Biochemist: How does the starting nanobody sit on its target, the hydrogenase nickel incorporation protein HybF from unclassified Actinomycetota?

Target sequence: MHEIGITQGIIDRAREAAVQNGAERITEVHIVITPVADFTEDALQMFFTMLTEDDDLFRGAVLHADHRPVAATCQECGDEFSVEAPGPTCPKCGSFNVRLDPEAPMVQLTDVIIDEG

Starting nanobody: QVQLQESGGGLVQPGGSLRLSCAASGSLSGASAVGWYRQVPGKERELVATILRSGTEFFADSARGRFTISRGNAKNTVYLQMNNLKPEDTAVYYCWSFRKRGTYTQTWGQGTQVTVSS

Folding the sequences together gives this model.
Amino acid sequence: MHEIGITQGIIDRAREAAVQNGAERITEVHIVITPVADFTEDALQMFFTMLTEDDDLFRGAVLHADHRPVAATCQECGDEFSVEAPGPTCPKCGSFNVRLDPEAPMVQLTDVIIDEG
Amino acid sequence: QVQLQESGGGLVQPGGSLRLSCAASGSLSGASAVGWYRQVPGKERELVATILRSGTEFFADSARGRFTISRGNAKNTVYLQMNNLKPEDTAVYYCWSFRKRGTYTQTWGQGTQVTVSS
């Protein structure tokens, strides 16, 4: 399951940012999740809570997920459109042959809110 | 080392209810999370419901409001009460536990089939 490793990576990056800023607490972790992800926000929320439960730096921290669409191009008709959900079809011609933006991440850490004590 | 065995699956009509049980070969109190995943053929297993060691519960959007999760008195069982079942709930349901001891360890049951059909 991807979500365990992805969630741990988010936690590690958030910790690094907090330590660099001298934080005693992280109060909020903000991420973007896109339709490229093959897992749900619910899974990320569960693993975030579970992986941080014994970590004083993350005591009481909330994970905020923003769902962001991804740019896509139909490979049959060339139409350009926005994808909001996994498994897209072209809105113009109905083709399943759709290329998502290759630079789009599954998940990206966007902000860490800290409490310096 | 803990072994998980599911029971309670079966055929049920839409709108019906079903209670799944998971028996562990030992205590689940050391697990960081216990609960249920499900799998439709050709898809990845997906979260249904879990309880963390803290007592915090998580539900998939598709299950929230219809399913409840609970532990048995003996601390080695987990129940999934499924109400208002729909055809899209048809899947193999797996009991699942997760331990964090240096690394991550997942334990899965063998699965029990739930079929919601007229």

Structural biologist: The structures and binding outcomes here are all computational estimates, with no measurement behind them. Numbering is sequential along each chain, without an antibody scheme.

The binder's CDR2 lays Thr50, Leu52 and Phe58 across a target helix bearing Gln45, Met46, Thr49 and Met50. In CDR3, Trp96, Phe98 and Tyr104 cover a hydrophobic patch that includes target Ile4, Phe47 and Leu51, while framework Tyr37 and Trp108 meet target Met1. Binder Arg53 and Arg64 form salt bridges with target Glu53 and Asp42, respectively.

Biochemist: What happens on changing the binder's serine 32 to glycine and phenylalanine 58 to valine?

Structural biologist: The mutant scores below the starting design. Ser32 originally touches target Met50, and Phe58 spans target Gln45, Met46 and Thr49. Smaller residues probably cover this helix less well, but the mutant cannot be placed reliably, so its contacts are unknown.

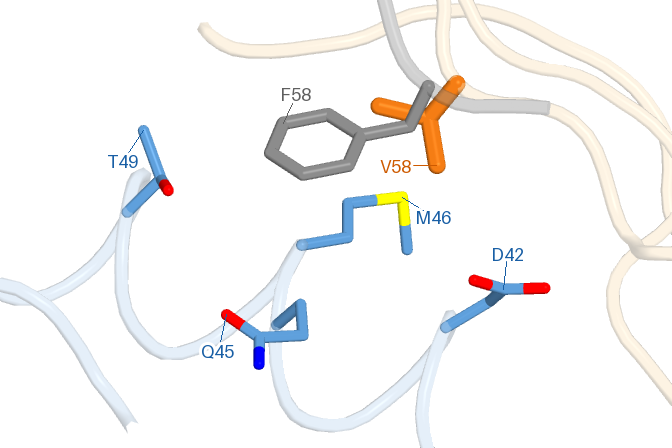
Phenylalanine 58 to valine beside target Gln45, Met46 and Thr49, with the old side chain gray, the new one orange and target residues blue. Here and below, any dashes link polar atoms that lie close in one sampled model; the text follows the consensus of the predictions, so the two can differ.

Biochemist: And phenylalanine 58 to glycine with phenylalanine 59 to glutamate?

Structural biologist: That is a far poorer predicted binder than the start, with no dependable placement. Glycine removes the ring lying on the helix, and glutamate puts an acid where Phe59 grazes target Asp42. Lost packing and charge repulsion could both contribute.

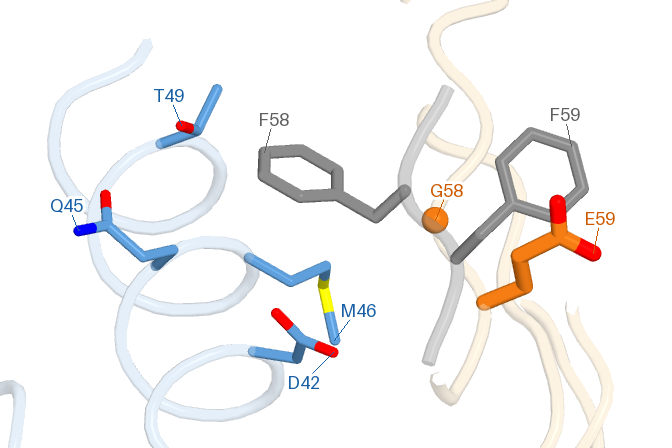
Phenylalanine 58 to glycine and phenylalanine 59 to glutamate, near target Asp42, Gln45 and Met46.

Biochemist: What about arginine 53 to tyrosine and lysine 100 to histidine?

Structural biologist: It scores about level with the start, which remains the current lead. Tyr53 gives up the salt bridge to target Glu53. His100 still rests against target Leu51 but lacks lysine's hydrogen bond to that backbone. Neither polar link seems essential.

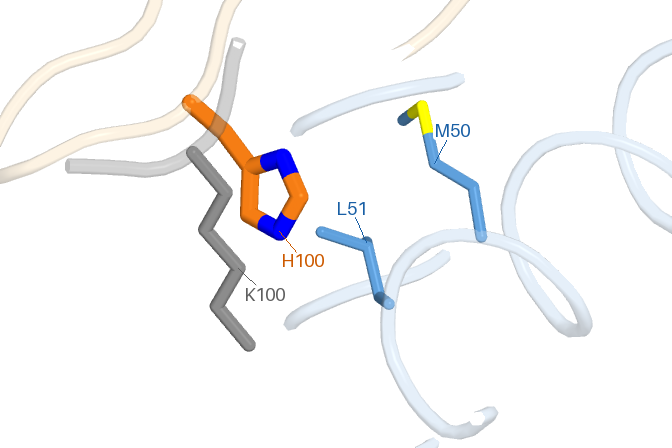
Lysine 100 to histidine, beside target Met50 and Leu51.

Biochemist: How does lysine 100 to glutamate fare with glutamine 106 to serine?

Structural biologist: The modelled interface improves, and both substitutions enter the current lead. The contacts do not explain why. Glu100 loses the backbone hydrogen bond and only brushes target Met50 and Leu51, while Ser106 trades packing against target Ile4 for a faint touch on Met1.

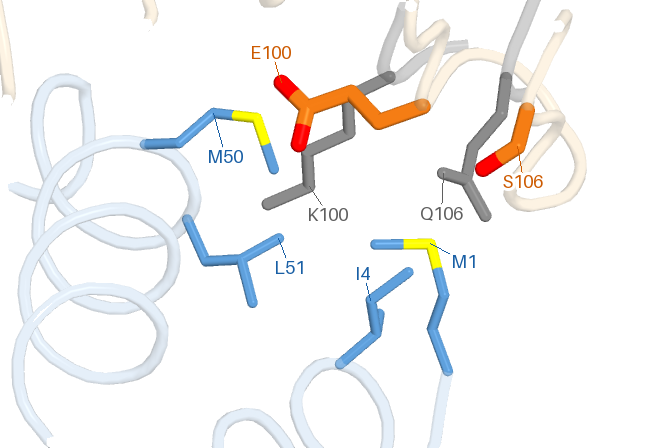
Lysine 100 to glutamate and glutamine 106 to serine, with target Met1, Ile4, Met50 and Leu51.

Biochemist: From there, serine 32 to leucine and glutamate 100 to leucine?

Structural biologist: The prediction is essentially unchanged, so neither is kept. Leu32 meets target Met50 as serine does, and Leu100 finds no steady partner. Binder Thr50 also loses contact with target Met46, and Tyr104 its hydrogen bond to target Gln8. The extra hydrophobic bulk brings no evident benefit.

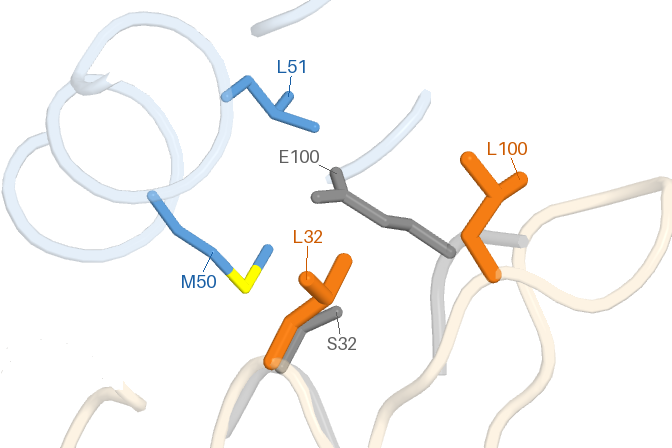
Serine 32 to leucine and glutamate 100 to leucine, near target Met50 and Leu51.

Biochemist: What of phenylalanine 59 to histidine with glutamate 100 to lysine?

Structural biologist: This is a better predicted binder and becomes the current lead. His59 skims target Asp42, much as phenylalanine does. The restored lysine now hydrogen-bonds to the target's Met50 backbone and forms salt bridges with its Glu53 and Asp54, although binder Ser54 loses a hydrogen bond to that glutamate. A positive charge plausibly suits this acidic edge, but histidine's share cannot be separated.

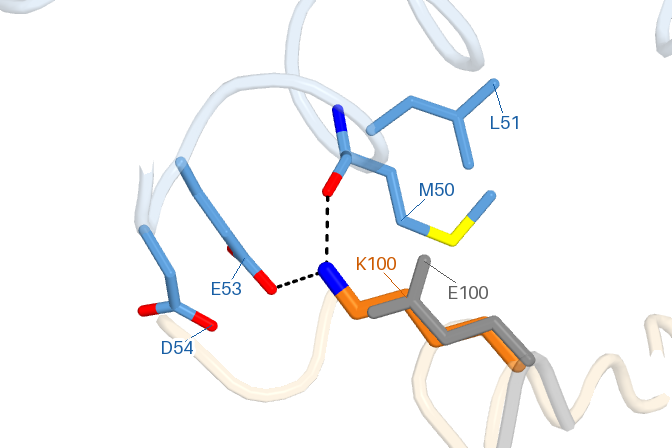
Glutamate 100 to lysine, with target Met50, Glu53 and Asp54.

Biochemist: Suppose we change leucine 52 to threonine and serine 106 to aspartate?

Structural biologist: The modelled interface deteriorates sharply, leaving no trustworthy arrangement. Leu52 lies against target Thr49 and Met50, and Ser106 sits lightly by target Met1 and Ile4. Threonine offers less nonpolar surface, and aspartate brings charge near hydrophobic residues, so either might be responsible.

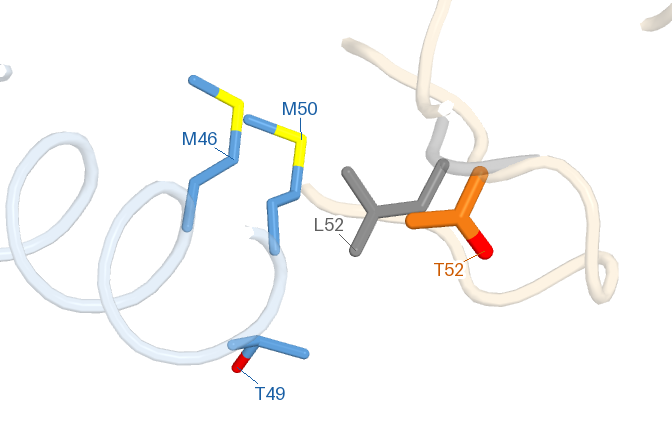
Leucine 52 to threonine, beside target Met46, Thr49 and Met50.

Biochemist: And serine 32 to asparagine with phenylalanine 98 to leucine?

Structural biologist: The mutant scores above the current lead and replaces it. Asn32 eases away from target Met50, while Leu98 keeps target Ile4 and Met50 but loses Phe47. Elsewhere, binder Ser54 and Thr56 gain hydrogen bonds to target Glu53, Phe58 shifts from target Thr49 to Asp42, and Lys100 releases target Met50 and Glu53. The gain may come from this resettling, which neither substitution can claim alone.

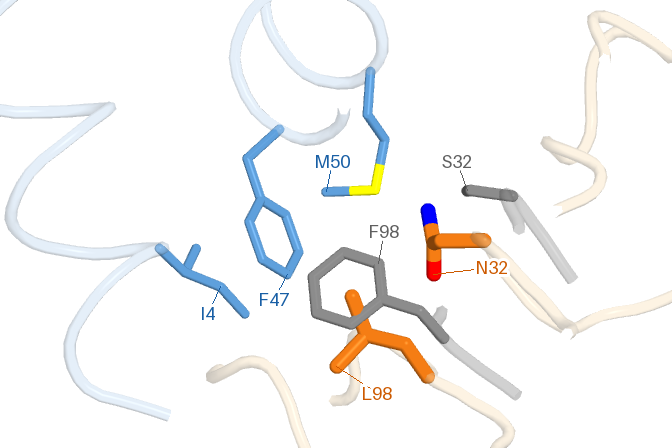
Phenylalanine 98 to leucine and serine 32 to asparagine, with target Ile4, Phe47 and Met50.

Biochemist: What follows from threonine 56 to proline and tyrosine 104 to leucine?

Structural biologist: A poorer predicted binder. Proline lacks the hydroxyl that bonds to target Glu53, and Leu104 reaches only target Met50, whereas tyrosine also covers Ile4 and Leu51. Binder Arg64 regains its salt bridge to target Asp42, apparently without making up the difference.

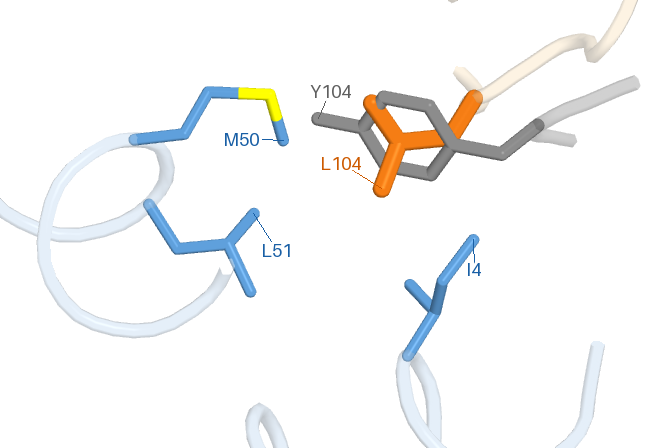
Tyrosine 104 to leucine, near target Ile4, Met50 and Leu51.

Biochemist: How about serine 54 to glycine and phenylalanine 58 to glutamine?

Structural biologist: It scores below the current lead. Gln58 touches target Met46 and hydrogen-bonds to its backbone, but lacks the ring's contacts with target Asp42 and Gln45. Binder positions 54 and 56 both stop bonding to target Glu53, so the new bond seems insufficient compensation.

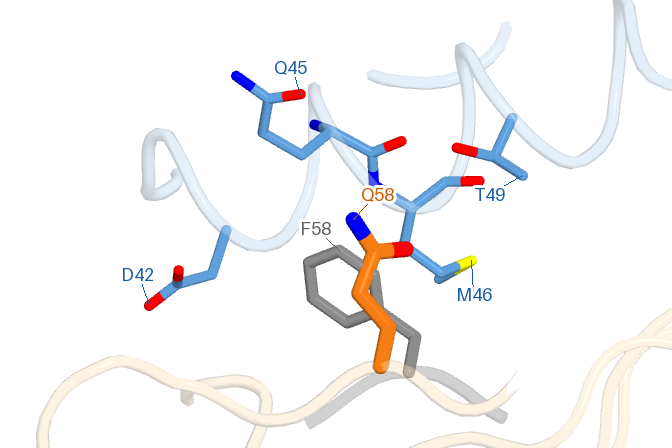
Phenylalanine 58 to glutamine, with target Asp42, Gln45 and Met46.

Biochemist: And threonine 56 to arginine with serine 106 to tyrosine?

Structural biologist: That scores far below the current lead, and its position on the target is uncertain. Arginine removes the hydroxyl serving target Glu53, and tyrosine adds a large ring where serine just reaches target Met1. Crowding is possible, though only an inference.

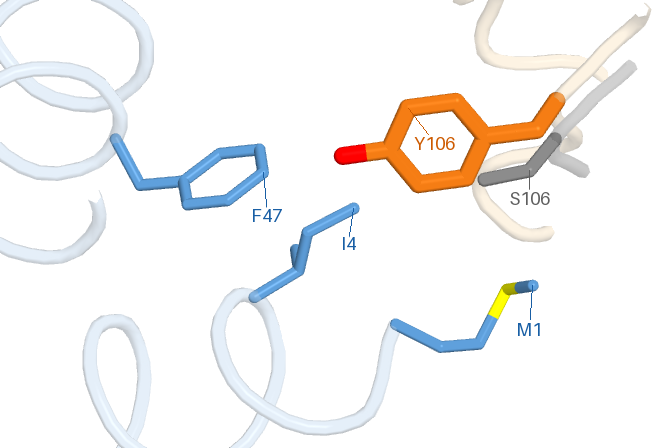
Serine 106 to tyrosine, near target Met1, Ile4 and Phe47.

Biochemist: What do serine 54 to aspartate and phenylalanine 58 to leucine do?

Structural biologist: The modelled interface deteriorates greatly. Asp54 sets a negative charge beside target Glu53 in place of a hydrogen bond, and Thr56 loses its bond there too. Leu58 retains only target Met46. Repulsion and reduced helix coverage probably add up.

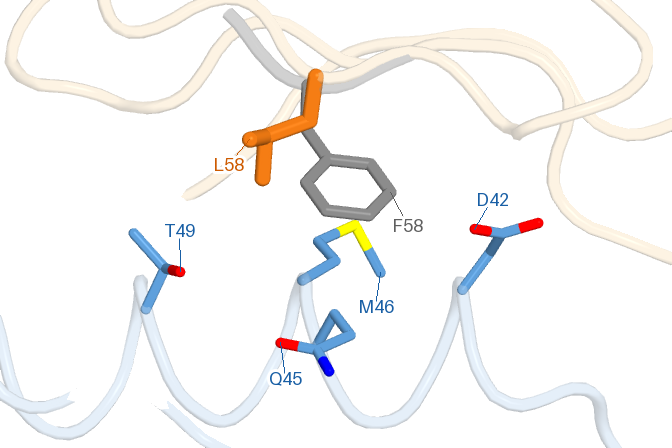
Phenylalanine 58 to leucine, beside target Asp42, Gln45 and Met46.

Biochemist: Phenylalanine 58 to glycine together with leucine 98 to glutamine?

Structural biologist: The result is a much poorer predicted binder, with no reliable docking. Glycine strips away the ring covering target Asp42, Gln45 and Met46, while glutamine puts a polar amide where leucine meets target Ile4 and Met50. Both plausibly undermine packing.

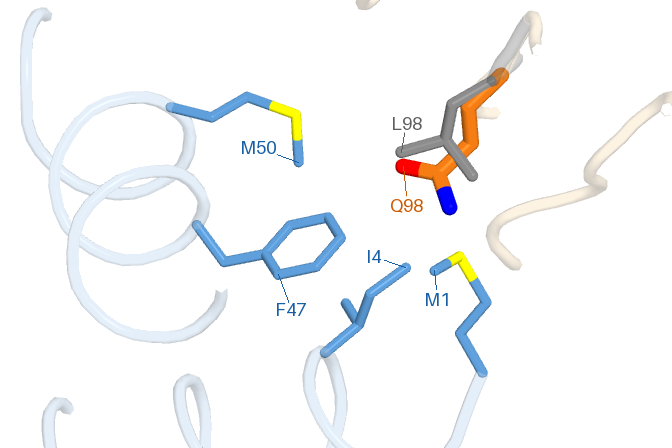
Leucine 98 to glutamine, laid onto the earlier design's pose, with target Ile4, Phe47 and Met50.

Biochemist: What about leucine 98 to phenylalanine and serine 106 to aspartate?

Structural biologist: This mutant scores far below the current lead, though local contacts hardly change: Phe98 meets target Ile4 and Met50, and Asp106 grazes Met1. Farther off, Tyr104 gains a hydrogen bond to target Gln8, but Thr56 loses target Glu53, and Phe58 and Ala60 leave target Asp42. Since earlier leads tolerate Phe98, I suspect the aspartate, although its effect is not isolated.

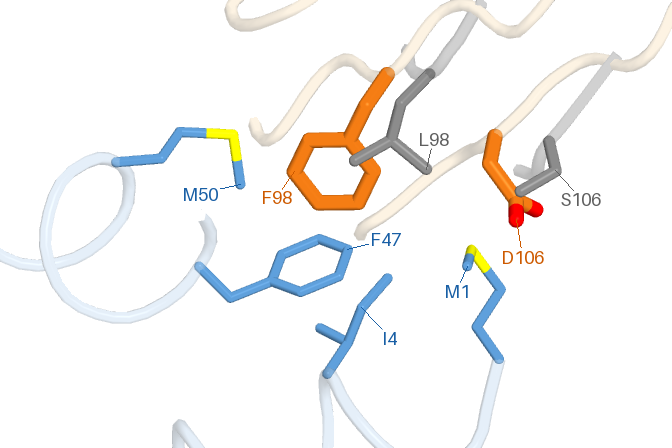
Leucine 98 to phenylalanine and serine 106 to aspartate, with target Met1, Ile4 and Met50.

Biochemist: And asparagine 32 to glycine with leucine 52 to aspartate?

Structural biologist: It is a far poorer predicted binder and cannot be placed with confidence. Asn32 has only a glancing contact with target Met50, but Leu52 nestles among target Met46, Thr49 and Met50. Burying a carboxylate there is likely to be costly.

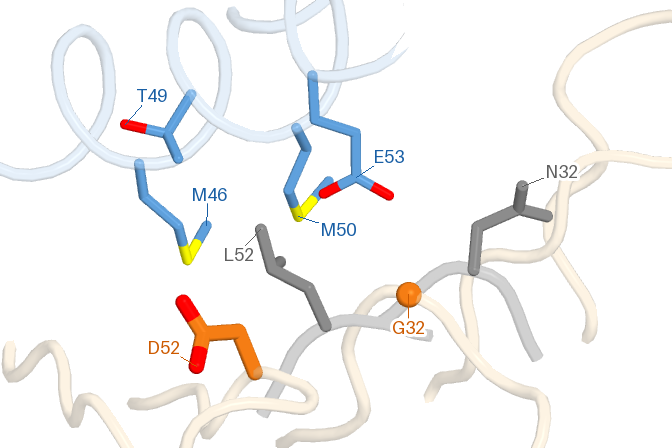
Leucine 52 to aspartate and asparagine 32 to glycine, near target Met46, Thr49 and Met50.

Biochemist: How do leucine 52 to methionine and phenylalanine 58 to lysine compare?

Structural biologist: Together they score far below the current lead. Met52 keeps leucine's partners. Lys58 lies along target Met46 and Thr49, hydrogen-bonding to the latter, but loses target Asp42 and Gln45. Flexible chains may fit this surface less snugly than a branched residue and a flat ring.

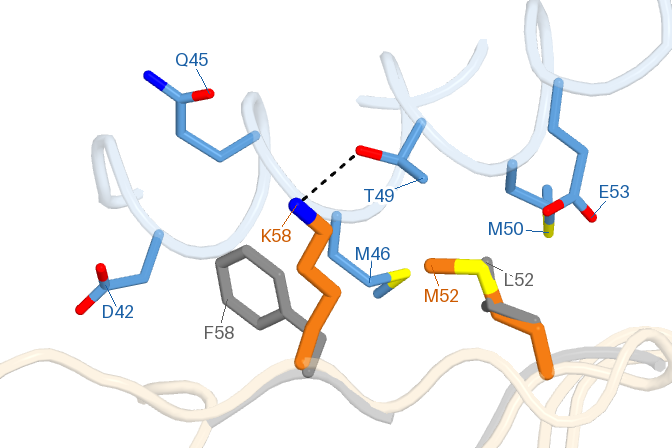
Leucine 52 to methionine and phenylalanine 58 to lysine, with target Asp42, Met46, Thr49 and Met50.

Biochemist: What happens with leucine 52 to phenylalanine and serine 54 to proline?

Structural biologist: The modelled interface deteriorates severely. Phe52 touches the same residues as leucine, but the hydrogen bonds from binder positions 54 and 56 to target Glu53 vanish, and binder Arg53 pairs with that glutamate instead. Proline may distort the loop, or the larger ring may displace it.

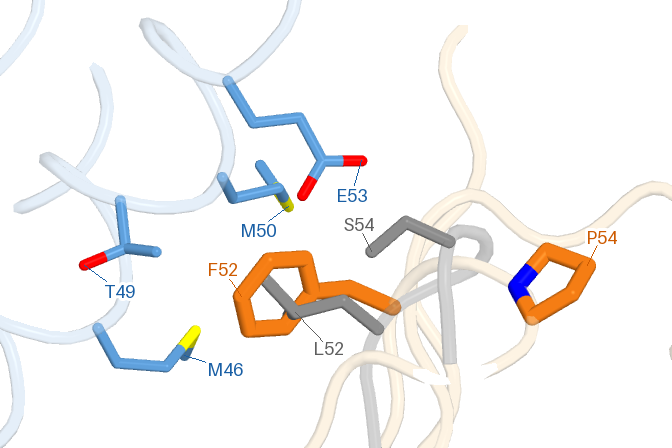
Leucine 52 to phenylalanine and serine 54 to proline, beside target Met46, Met50 and Glu53.

Biochemist: And serine 54 to alanine with serine 106 to arginine?

Structural biologist: That makes a much poorer predicted binder. Arg106 gains packing against target Met1 and a salt bridge to target Glu3. However, positions 54 and 56 lose their bonds to target Glu53, Tyr37 loses target Met1, and Glu44 loses target Asp38. The losses appear to outweigh the new contacts.

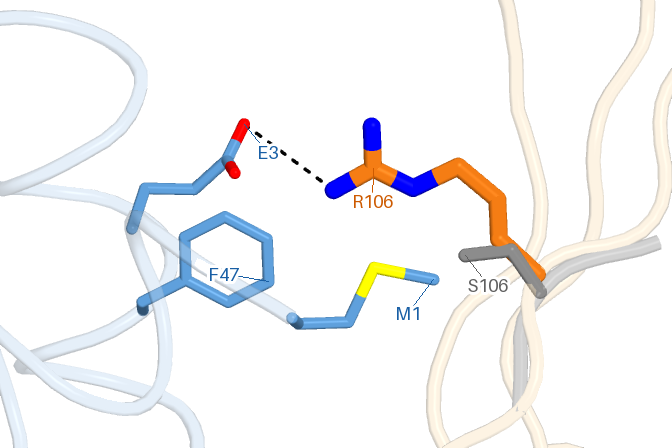
Serine 106 to arginine, near target Met1, Glu3 and Phe47.

Biochemist: Which design comes out best overall?

Structural biologist: The one carrying serine 32 to asparagine, phenylalanine 59 to histidine, phenylalanine 98 to leucine and glutamine 106 to serine, with Lys100 restored. It scores far above the start, and its interface is confidently predicted.

Its sequence: QVQLQESGGGLVQPGGSLRLSCAASGSLSGANAVGWYRQVPGKERELVATILRSGTEFHADSARGRFTISRGNAKNTVYLQMNNLKPEDTAVYYCWSLRKRGTYTSTWGQGTQVTVSS

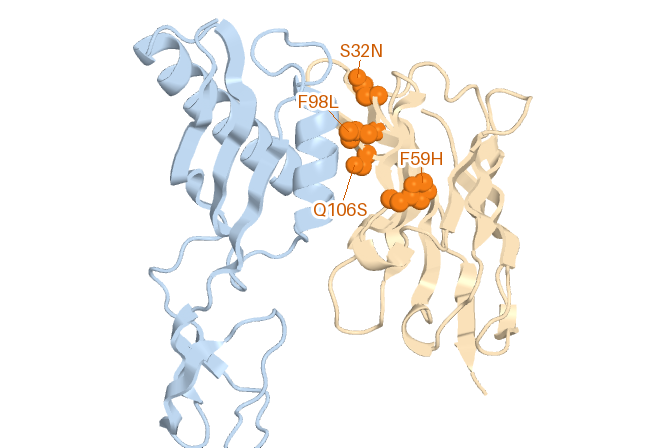
The whole final complex, with the target pale blue, the binder pale orange and side chains that differ from the start as orange spheres.

Biochemist: So what does this target want from a binder?

Structural biologist: The predictions favor hydrophobic coverage of the helix around target Met46 and Met50, with leucine at binder position 52 and an aromatic ring at 58, supported by Leu47 and Thr50. Binder Trp96, Leu98 and Tyr104 extend that coverage to target Ile4, Phe47 and Leu51, while aromatic Tyr37 and Trp108 meet target Met1. At the edge, they favor small hydroxyl side chains at binder positions 54 and 56, facing target Glu53, and a small neutral residue at 106.

They disfavor replacing Leu52 or Phe58, placing an acid beside target Glu53, putting proline at 54 or 56, and adding charge or a large ring at 106. Because the substitutions come in pairs, each of these preferences remains an inference.